The target is a plasmid pRiA4b Orf3-like domain-containing protein from Bacillaceae. Its binding site combines largely hydrophobic helical surfaces near the N-terminus with strands, loops and another helical stretch that present aromatic and acidic side chains.

Target sequence: MNKQKLLKDFLLNIRSLDSFKNLSPSDQEEVDQELRKIESMLPELAGEPEKKIPKRTGKASRKTYTYQLKVSLKGARPPIWRRILVPANIKFHKLHEIIQAAMGWENYHLYSFEIDDTLIEVPESGEFGFFLPSFRDKEDSKKERLDNWVDGEKFKFIYTYDFGDNWEHTILVEKIEESPEKLEHPVCLTGKRACPPEDCGGIYMYRSLVTGDEQLHGEYEEELLEFYDDFDPEEFDLEKVNTRLKTIRF

The starting design is a three-helix minibinder of 68 residues: MSDLEKIRLWIDFAFQQLKSLERLGISFEHPEARAKAEALLGDEEKVIKGLFNLREFLKEKDREILRR

A model of the two together, with the target as the first chain:
């Protein structure tokens, strides 16, 4: 079975699920429209690589800039997010370390940034036997500077941590400010809610656990439920976050 | 969570799992990856189980690469 066929079959299968059938007619139409858009993209997803958009030329400025970034966890309701200050000229690998500290994760997993059709991540050898060729451009997160890719204020890009749990974030560039002095370390200005615990299963599992939705398998949940007894989803400790951020050097 | 939100999360999670297979260099010809992905083609209970099983497989591969 190839990726295109699996995706087609999955999209058809969505329409047969009880959760879909229980939707109102207007919600069914909305989902169906979303599925049709995805289906129209299937030849492209399995086809030739798209032409790359050239990365932005780096600024020839001697000035130091600071970015204010809003990092929001996708699918979290109520929202889970952090507002941070970082130097504009850091590498994406450093931004990954900063986000780990701001969220409260332990950096136990791989990560990737996505800007348009380009993935910015740590290069890996493909020694897993049954290779799939990548149809995406890949750049080295330890070499690529953030300011060579950001196209100004309101620019958005994606950060994904843990390729099993798939903690996807939207990063919004809220402000670009000239800074006469370079930041010594990243700063968290504010945020909302606790980060989901490391390895807790991704956003679907996390939301089911915090809302008390009983749709999860019991043997799967036991370890998480015991951990969850003392977990407060609403807790955000700005001082703790900034204490950790102060240990990061550029 | 509502059924609409649940369906959207399942679609998103499935696409992220397919992206993770590509990022990790794992082919659908890999018997274990194929078996876990095919479980996504059943009823709602099978889809839920399939998503968790594929997640566990991908987490193991993620850790293997990180240890290198």
């Amino acid at each position: 079975m190839n990726k295109q066929k699996l995706l087609k079959d999955f999209l058809l299968n969505i329409r047969s699920l009880d959760s879909f059938k229980n939707l109102s007619p207007s919600d069914q139409e909305e989902v169906d429209q979303e599925l049709r858009k995805i289906e129209s993209m299937l030849p492209e997803l399995a086809g030739e690589p798209e032409k790359k958009i050239p990365k932005r030329t780096g600024k020839a400025s001697r000035k130091t800039y600071t970015y204010q970034l809003k990092v929001s966890l996708k699918g979290a309701r109520p929202p889970i997010w952090r507002r941070i200050l970082v130097p504009a000229n850091i590498k994406f690998h450093k931004l990954h370390e900063i986000i780990q500290a701001a969220m409260g994760w332990e950096n136990y997993h791989l990560y990737s940034f996505e800007i348009d059709d380009t993935l910015i991540e740590v290069p890996e050898s493909g020694e897993f036997g049954f290779f799939l060729p990548s149809f995406r451009d890949k750049e080295d997160s330890k070499k690529e500077r953030l300011d060579n890719w950001v196209d100004g204020e309101k620019f958005k890009f994606i950060y994904t941590y843990d390729f099993g749990d798939n903690w996807e974030h939207t990063i919004l560039v809220e402000k670009i400010e000239e800074s006469p002095e370079k930041l010594e370390h990243p700063v968290c200005l504010t945020g909302k809610r606790a980060c989901p615990p490391e390895d807790c299963g991704g956003i679907y599992m996390y939301r089911s656990l915090v809302t008390g939705d009983e749709q999860l398998h019991g043997e799967y949940e036991e370890e998480l439920l015991e951990f969850y007894d003392d977990f407060d989803p609403e807790e955000f400790d700005l001082e703790k976050v900034n204490t950790r951020l102060k240990t990061i050097r550029f | 969570m509502s059924d609409l939100e649940k369906i959207r999360l399942w679609i998103d999670f499935a696409f992220q799992q397919l992206k993770s297979l590509e990022r990790l260099g794992i082919s659908f010809e890999h018997p274990e990856a194929r078996a876990k992905a095919e479980a996504l083609l059943g009823d709602e209970e099978k889809v839920i189980k399939g998503l968790f099983n594929l997640r566990e497989f991908l987490k193991e591969k993620d850790r293997e690469i990180l240890r290198r």

All structures and binding changes here are computed, not measured. Each variant is built on the current lead and compared with it, and substitutions always refer to the binder.

## K59N+L66S

Q: In helix 3, binder K59 forms salt bridges with target D162, D165 and D199, while binder L66 rests against target Y108, H109 and L110. Is K59N+L66S predicted to bind worse than the starting design?

A: Yes, far worse. No reliable bound arrangement emerges. Lost charge pairing and lost packing could both contribute, but their effects cannot be separated.

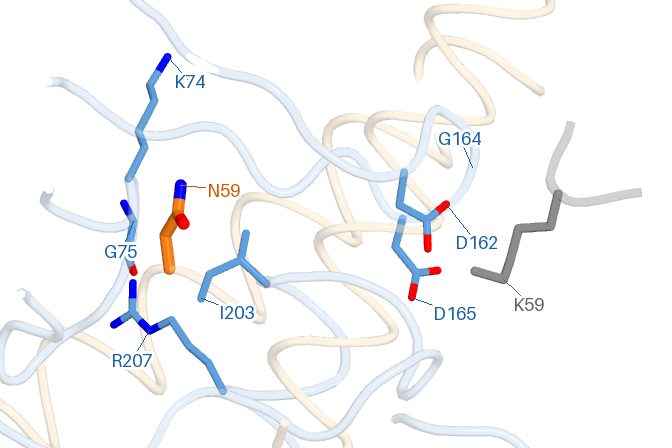
K59N overlaid on the earlier design's pose, with the old side chain gray, the new one orange, and target residues including D162 and D165 blue. These views use one predicted model apiece and draw its polar contacts as dashes; the text goes by what most predictions agree on, which may be fewer bonds.

## L9S

Q: Binder L9, in helix 1, contacts target Y204 and R207. Is L9S predicted to improve on the current lead?

A: Yes, and it becomes the lead. Serine still touches target Y204, which now hydrogen-bonds to binder D12 instead of binder W10. The smaller side chain may let its neighbors settle differently around that ring.

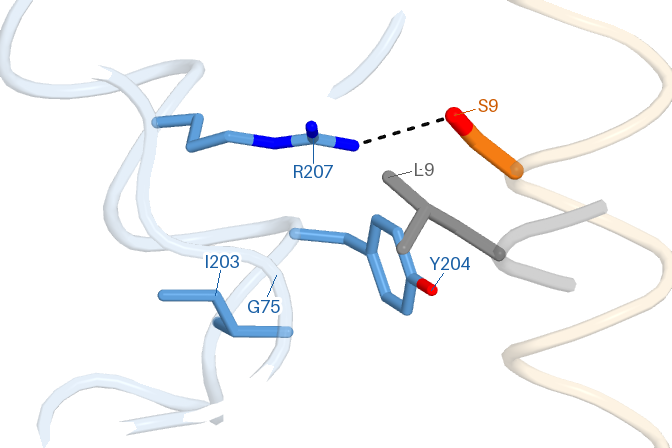
L9S beside target Y204 and R207.

## R63K

Q: Consider R63K, in helix 3, where arginine touches target H109 and pairs with target D199. Does it raise, lower or preserve predicted binding?

A: It roughly preserves it, and the lead keeps R63. Lysine retains the histidine contact without the salt bridge, suggesting that this charge pair adds little.

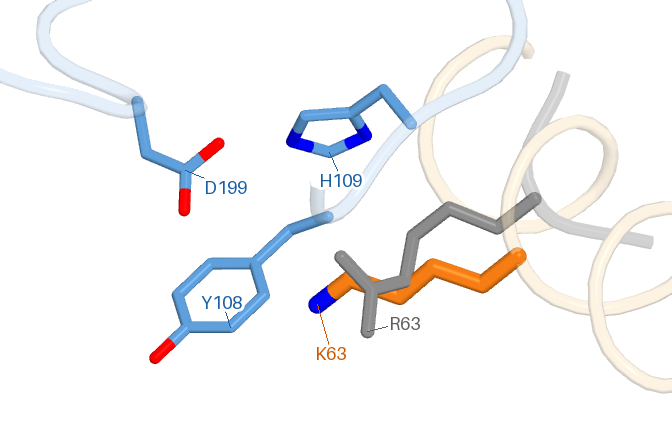
R63K with target Y108, H109 and D199.

## I11R

Q: Binder I11, in helix 1, nestles against target I14 and L35. Is I11R expected to bind worse than the current lead?

A: Yes, much worse. The binder cannot be placed with confidence, probably because a long, charged side chain suits this hydrophobic patch poorly.

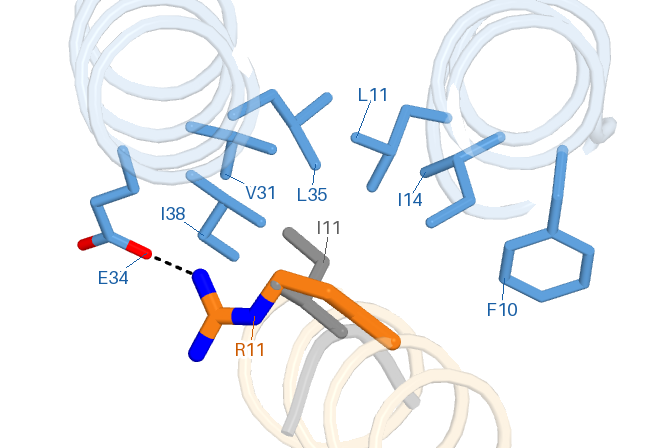
I11R among target F10, I14, L35 and I38.

## E22I

Q: Binder E22, late in helix 1, only grazes target R136. Is E22I a predicted improvement?

A: No, a large step backward. Isoleucine reaches target K3 and L45, while binder D3 loses target S19 and binder D12 loses target Y204. The new packing may shift the helix at the expense of distant contacts.

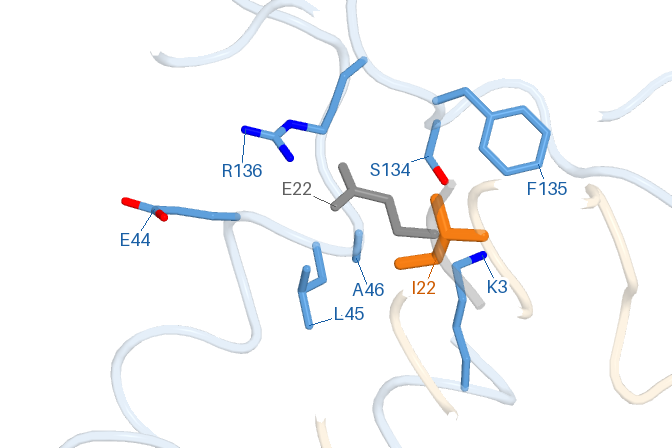
E22I with target K3, L45 and R136.

## V47P

Q: Consider V47P, which replaces a helix 3 valine lying against target L17. Does modelled binding rise, fall or hold?

A: It falls. Proline touches target N13 instead. It lacks a backbone amide hydrogen and restricts backbone geometry, so it may distort this part of the helix.

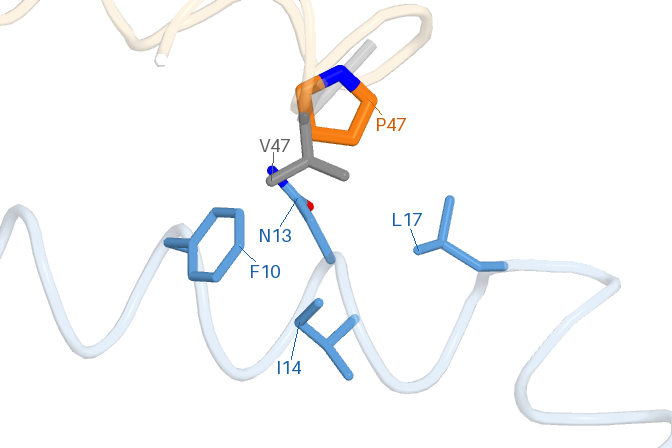
V47P near target N13 and L17.

## S20Y

Q: Binder S20, in helix 1, hydrogen-bonds to target N166 and the backbone of target F163. Is S20Y predicted to bind worse?

A: Yes, far worse, with no dependable pose. Tyrosine is probably too large for a spot where serine's short reach lets it bond at close quarters.

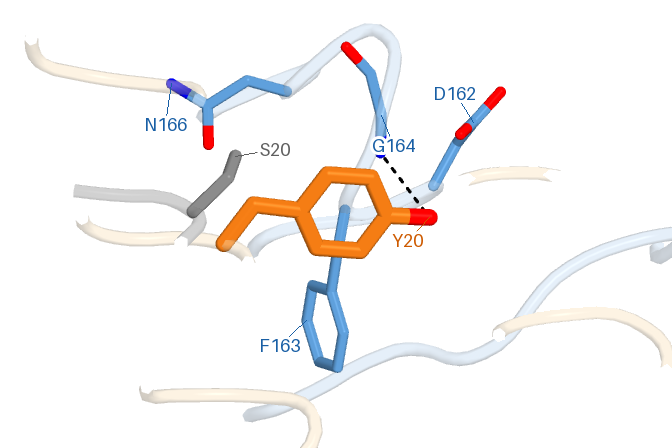
S20Y beside target F163, G164 and N166.

## L66F

Q: Binder L66 lies against target Y108, H109 and L110. Is L66F expected to improve on the current lead?

A: Yes, and it is carried forward. Phenylalanine meets the same residues, and its broad ring may cover this partly aromatic loop better.

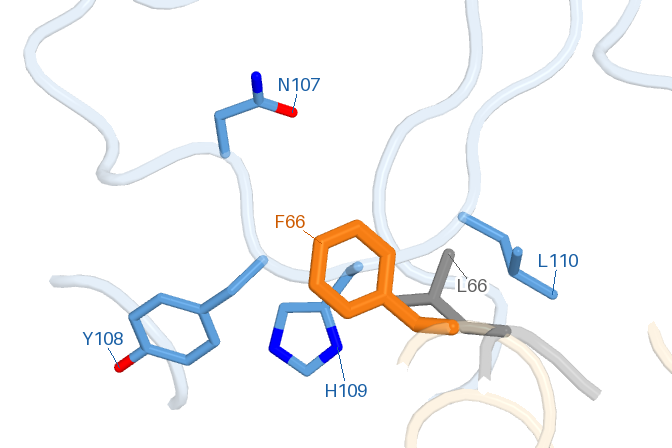
L66F with target Y108, H109 and L110.

## F13Q

Q: Consider F13Q, in helix 1, where phenylalanine leans on target Y204. Does it raise, lower or preserve predicted binding?

A: It lowers it sharply, leaving no convincing pose. This particular lead may rely on the aromatic contact, though there is no trustworthy structure to confirm that.

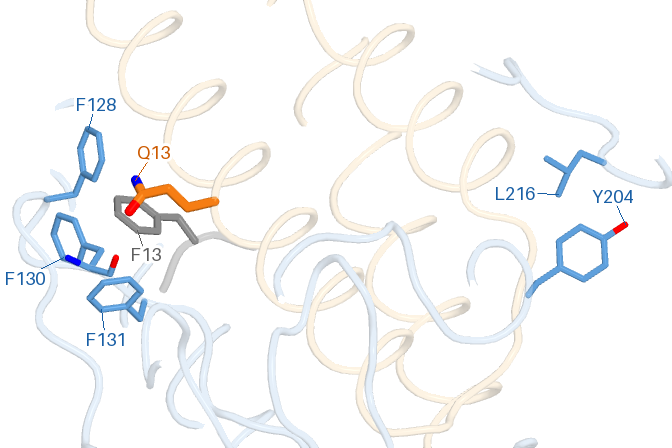
F13Q with target F128, F130 and Y204.

## G25M

Q: Binder G25, in the loop after helix 1, shares a backbone hydrogen bond with target L132. Is G25M modelled as a weaker binder than the current lead?

A: Yes, much weaker, and its placement is uncertain. The turn may need backbone angles that glycine adopts more easily than methionine.

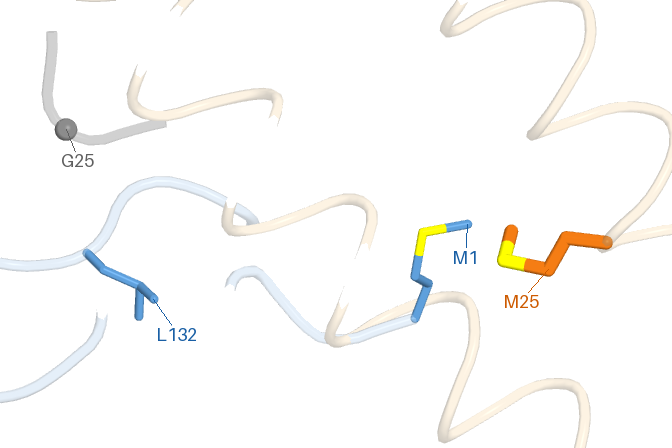
G25M overlaid on the earlier design's pose, with target M1 and L132.

## L24V

Q: Binder L24 ends helix 1 and touches target F163. Is L24V a predicted improvement?

A: No, a large setback. Valine keeps that contact, while binder G42 loses its backbone hydrogen bond to target N13. A shorter, beta-branched side chain may fit less well, but the contacts do not explain so large a drop.

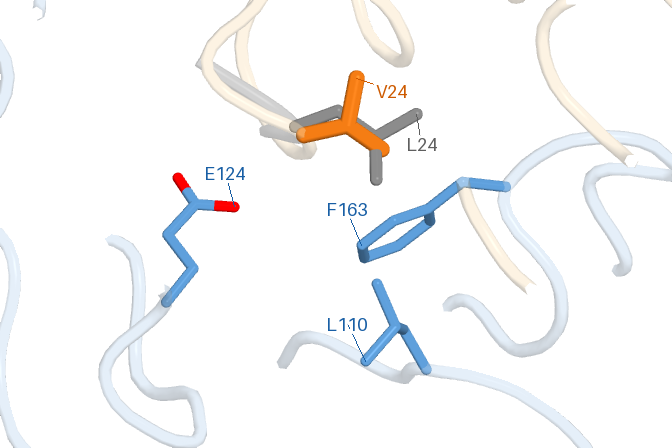
L24V with target L110, E124 and F163.

## A37F

Q: Consider A37F, in helix 2, where alanine just brushes target L6. Does computed binding rise, fall or hold?

A: It holds about level, so the lead keeps A37. Phenylalanine finds no consistent partner on the target, which may be why its bulk brings no benefit.

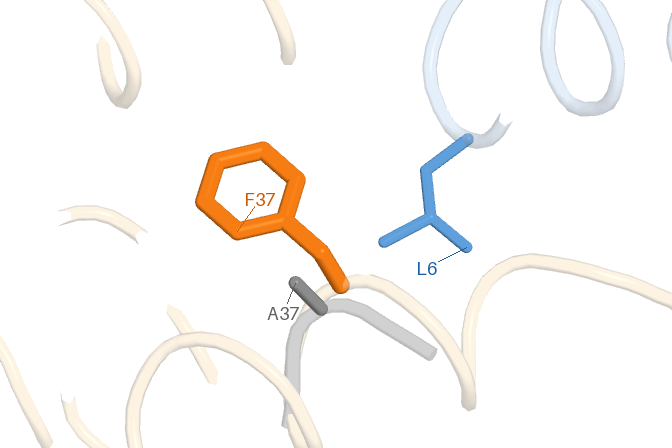
A37F near target L6.

## K6H+F28L

Q: Binder K6, in helix 1, skims target S19, and binder loop residue F28 contacts target N2, K3 and L6. Is K6H+F28L predicted to bind worse?

A: No, better, and both substitutions join the lead. Histidine hydrogen-bonds to target Y204, D213 and Q215, while leucine stays against target K3 and L6. The new polar contacts or the smaller loop residue could be responsible, or both.

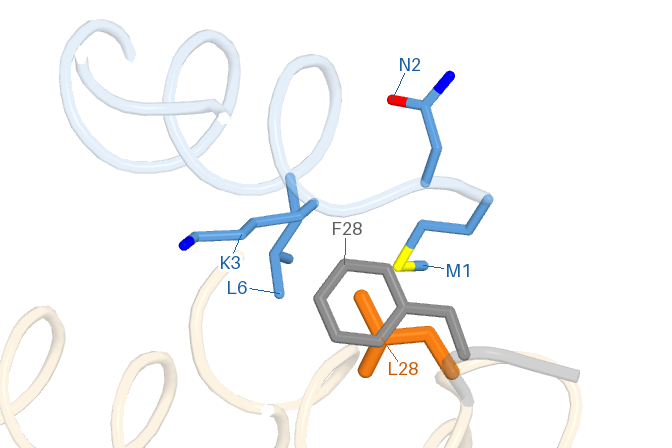
F28L with target M1, N2, K3 and L6.

## W10N

Q: In the current lead, W10 of helix 1 touches target L17, S19 and Y204, hydrogen-bonding to the tyrosine. Is W10N expected to be an improvement?

A: No, a step backward. Asparagine makes only glancing contact with target L216 and seems too small to span the surface that tryptophan covers.

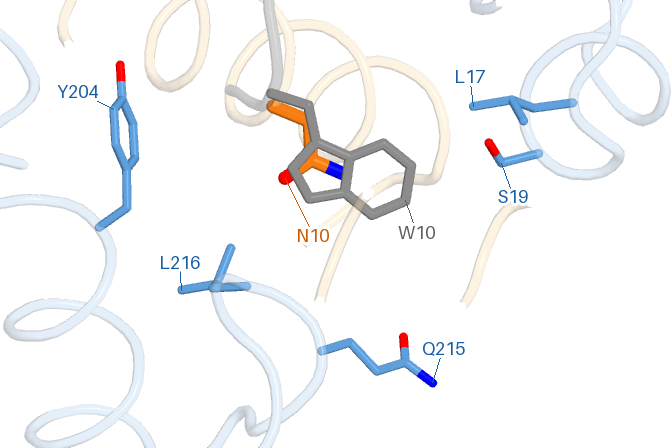
W10N among target L17, S19, Y204 and L216.

## L18V

Q: Consider L18V, in helix 1, where leucine meets target K3 and L7. Does it raise, lower or preserve predicted binding?

A: It raises it, giving a new lead. Valine keeps both partners, binder F15 gains target L11 and L42, and binder L21 gains target K3. Trimming this side chain may let the helices sit closer together.

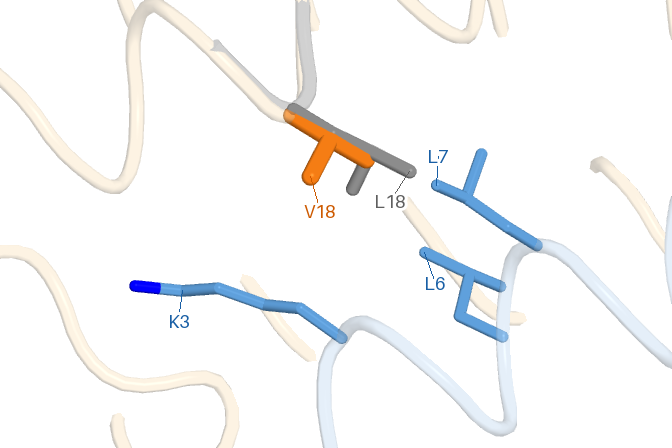
L18V beside target K3, L6 and L7.

## F13Q on a different lead

Q: Binder F13 still contacts target Y204, but the lead now includes H6, L28 and V18. Is F13Q predicted to bind worse here?

A: No, the two are comparable, and the lead keeps F13. Glutamine lies against target Y204, and binder D12 gains a hydrogen bond to that residue. The intervening substitutions may have made the interface less dependent on phenylalanine.

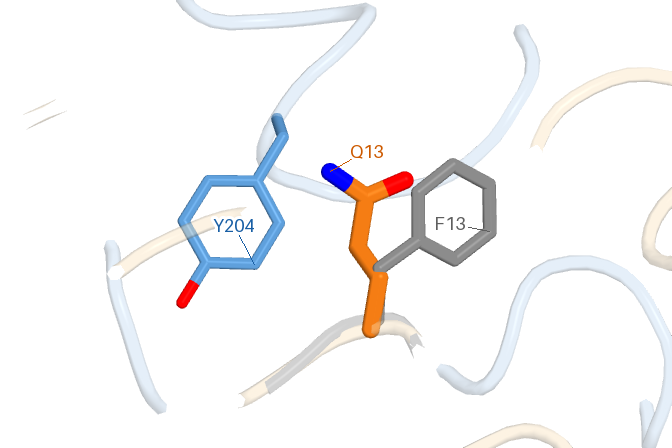
F13Q beside target Y204.

## H6K+F13Q

Q: Binder H6 hydrogen-bonds to target Y204, D213 and Q215, and binder F13 touches the same tyrosine. Is H6K+F13Q a predicted improvement on the current lead?

A: No, roughly equal, so neither substitution is kept. Lysine scarcely reaches target S19, while glutamine contacts target Y204. Since F13Q alone is also neutral, the histidine's hydrogen bonds appear dispensable, at least alongside binder Q13.

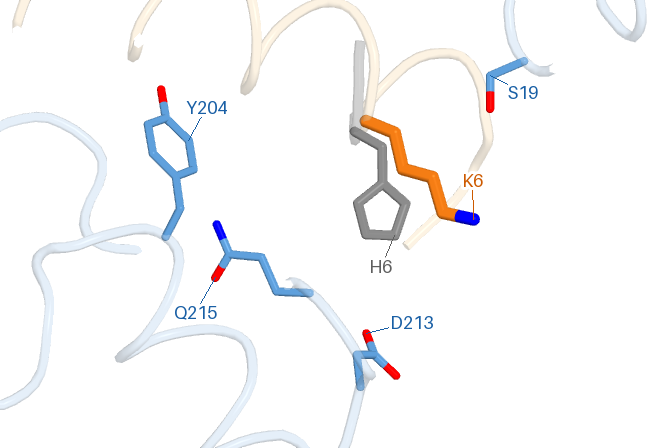
H6K with target S19, Y204, D213 and Q215.

## What this target wants

The best design overall carries K6H+L9S+L18V+F28L+L66F and is predicted to bind far better than the start, with a confidently modelled interface.

Its sequence: MSDLEHIRSWIDFAFQQVKSLERLGISLEHPEARAKAEALLGDEEKVIKGLFNLREFLKEKDREIFRR

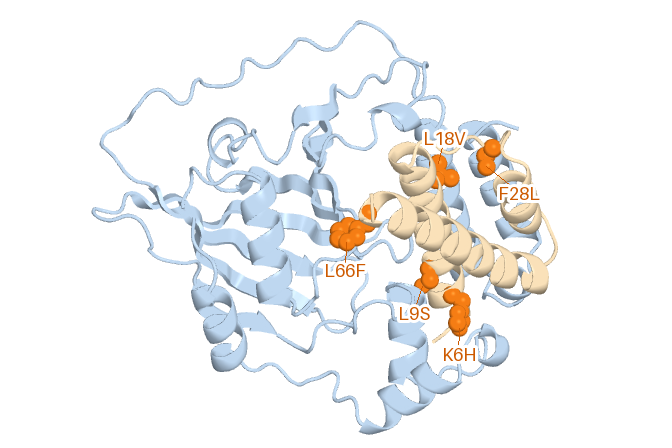
The whole final complex, with the target pale blue, the binder pale orange, and side chains that differ from the start as orange spheres.

Along binder helix 1, the predictions favor a hydrophobic residue at 11 and a large aromatic at 10, facing the target's nonpolar surfaces. Size needs tuning site by site: serine does better than leucine at 9 and valine better than leucine at 18, yet 24 prefers leucine to valine. Position 20 favors a small hydrogen-bonding residue, 22 glutamate over isoleucine, and the loop at 25 glycine. Binder H6 and L28 help as a pair, while the need for F13 depends on the surrounding design.

On helix 3, the predictions favor phenylalanine at 66 against the target's Y108 to L110 loop. Lysine at 59 suits the target's aspartate cluster, though it is never tested alone. Positions 37 and 63 tolerate the substitutions tried without benefiting. The predictions argue against charge at 11, bulk at 20 or 25, proline at 47, and small polar residues at 59 and 66 together.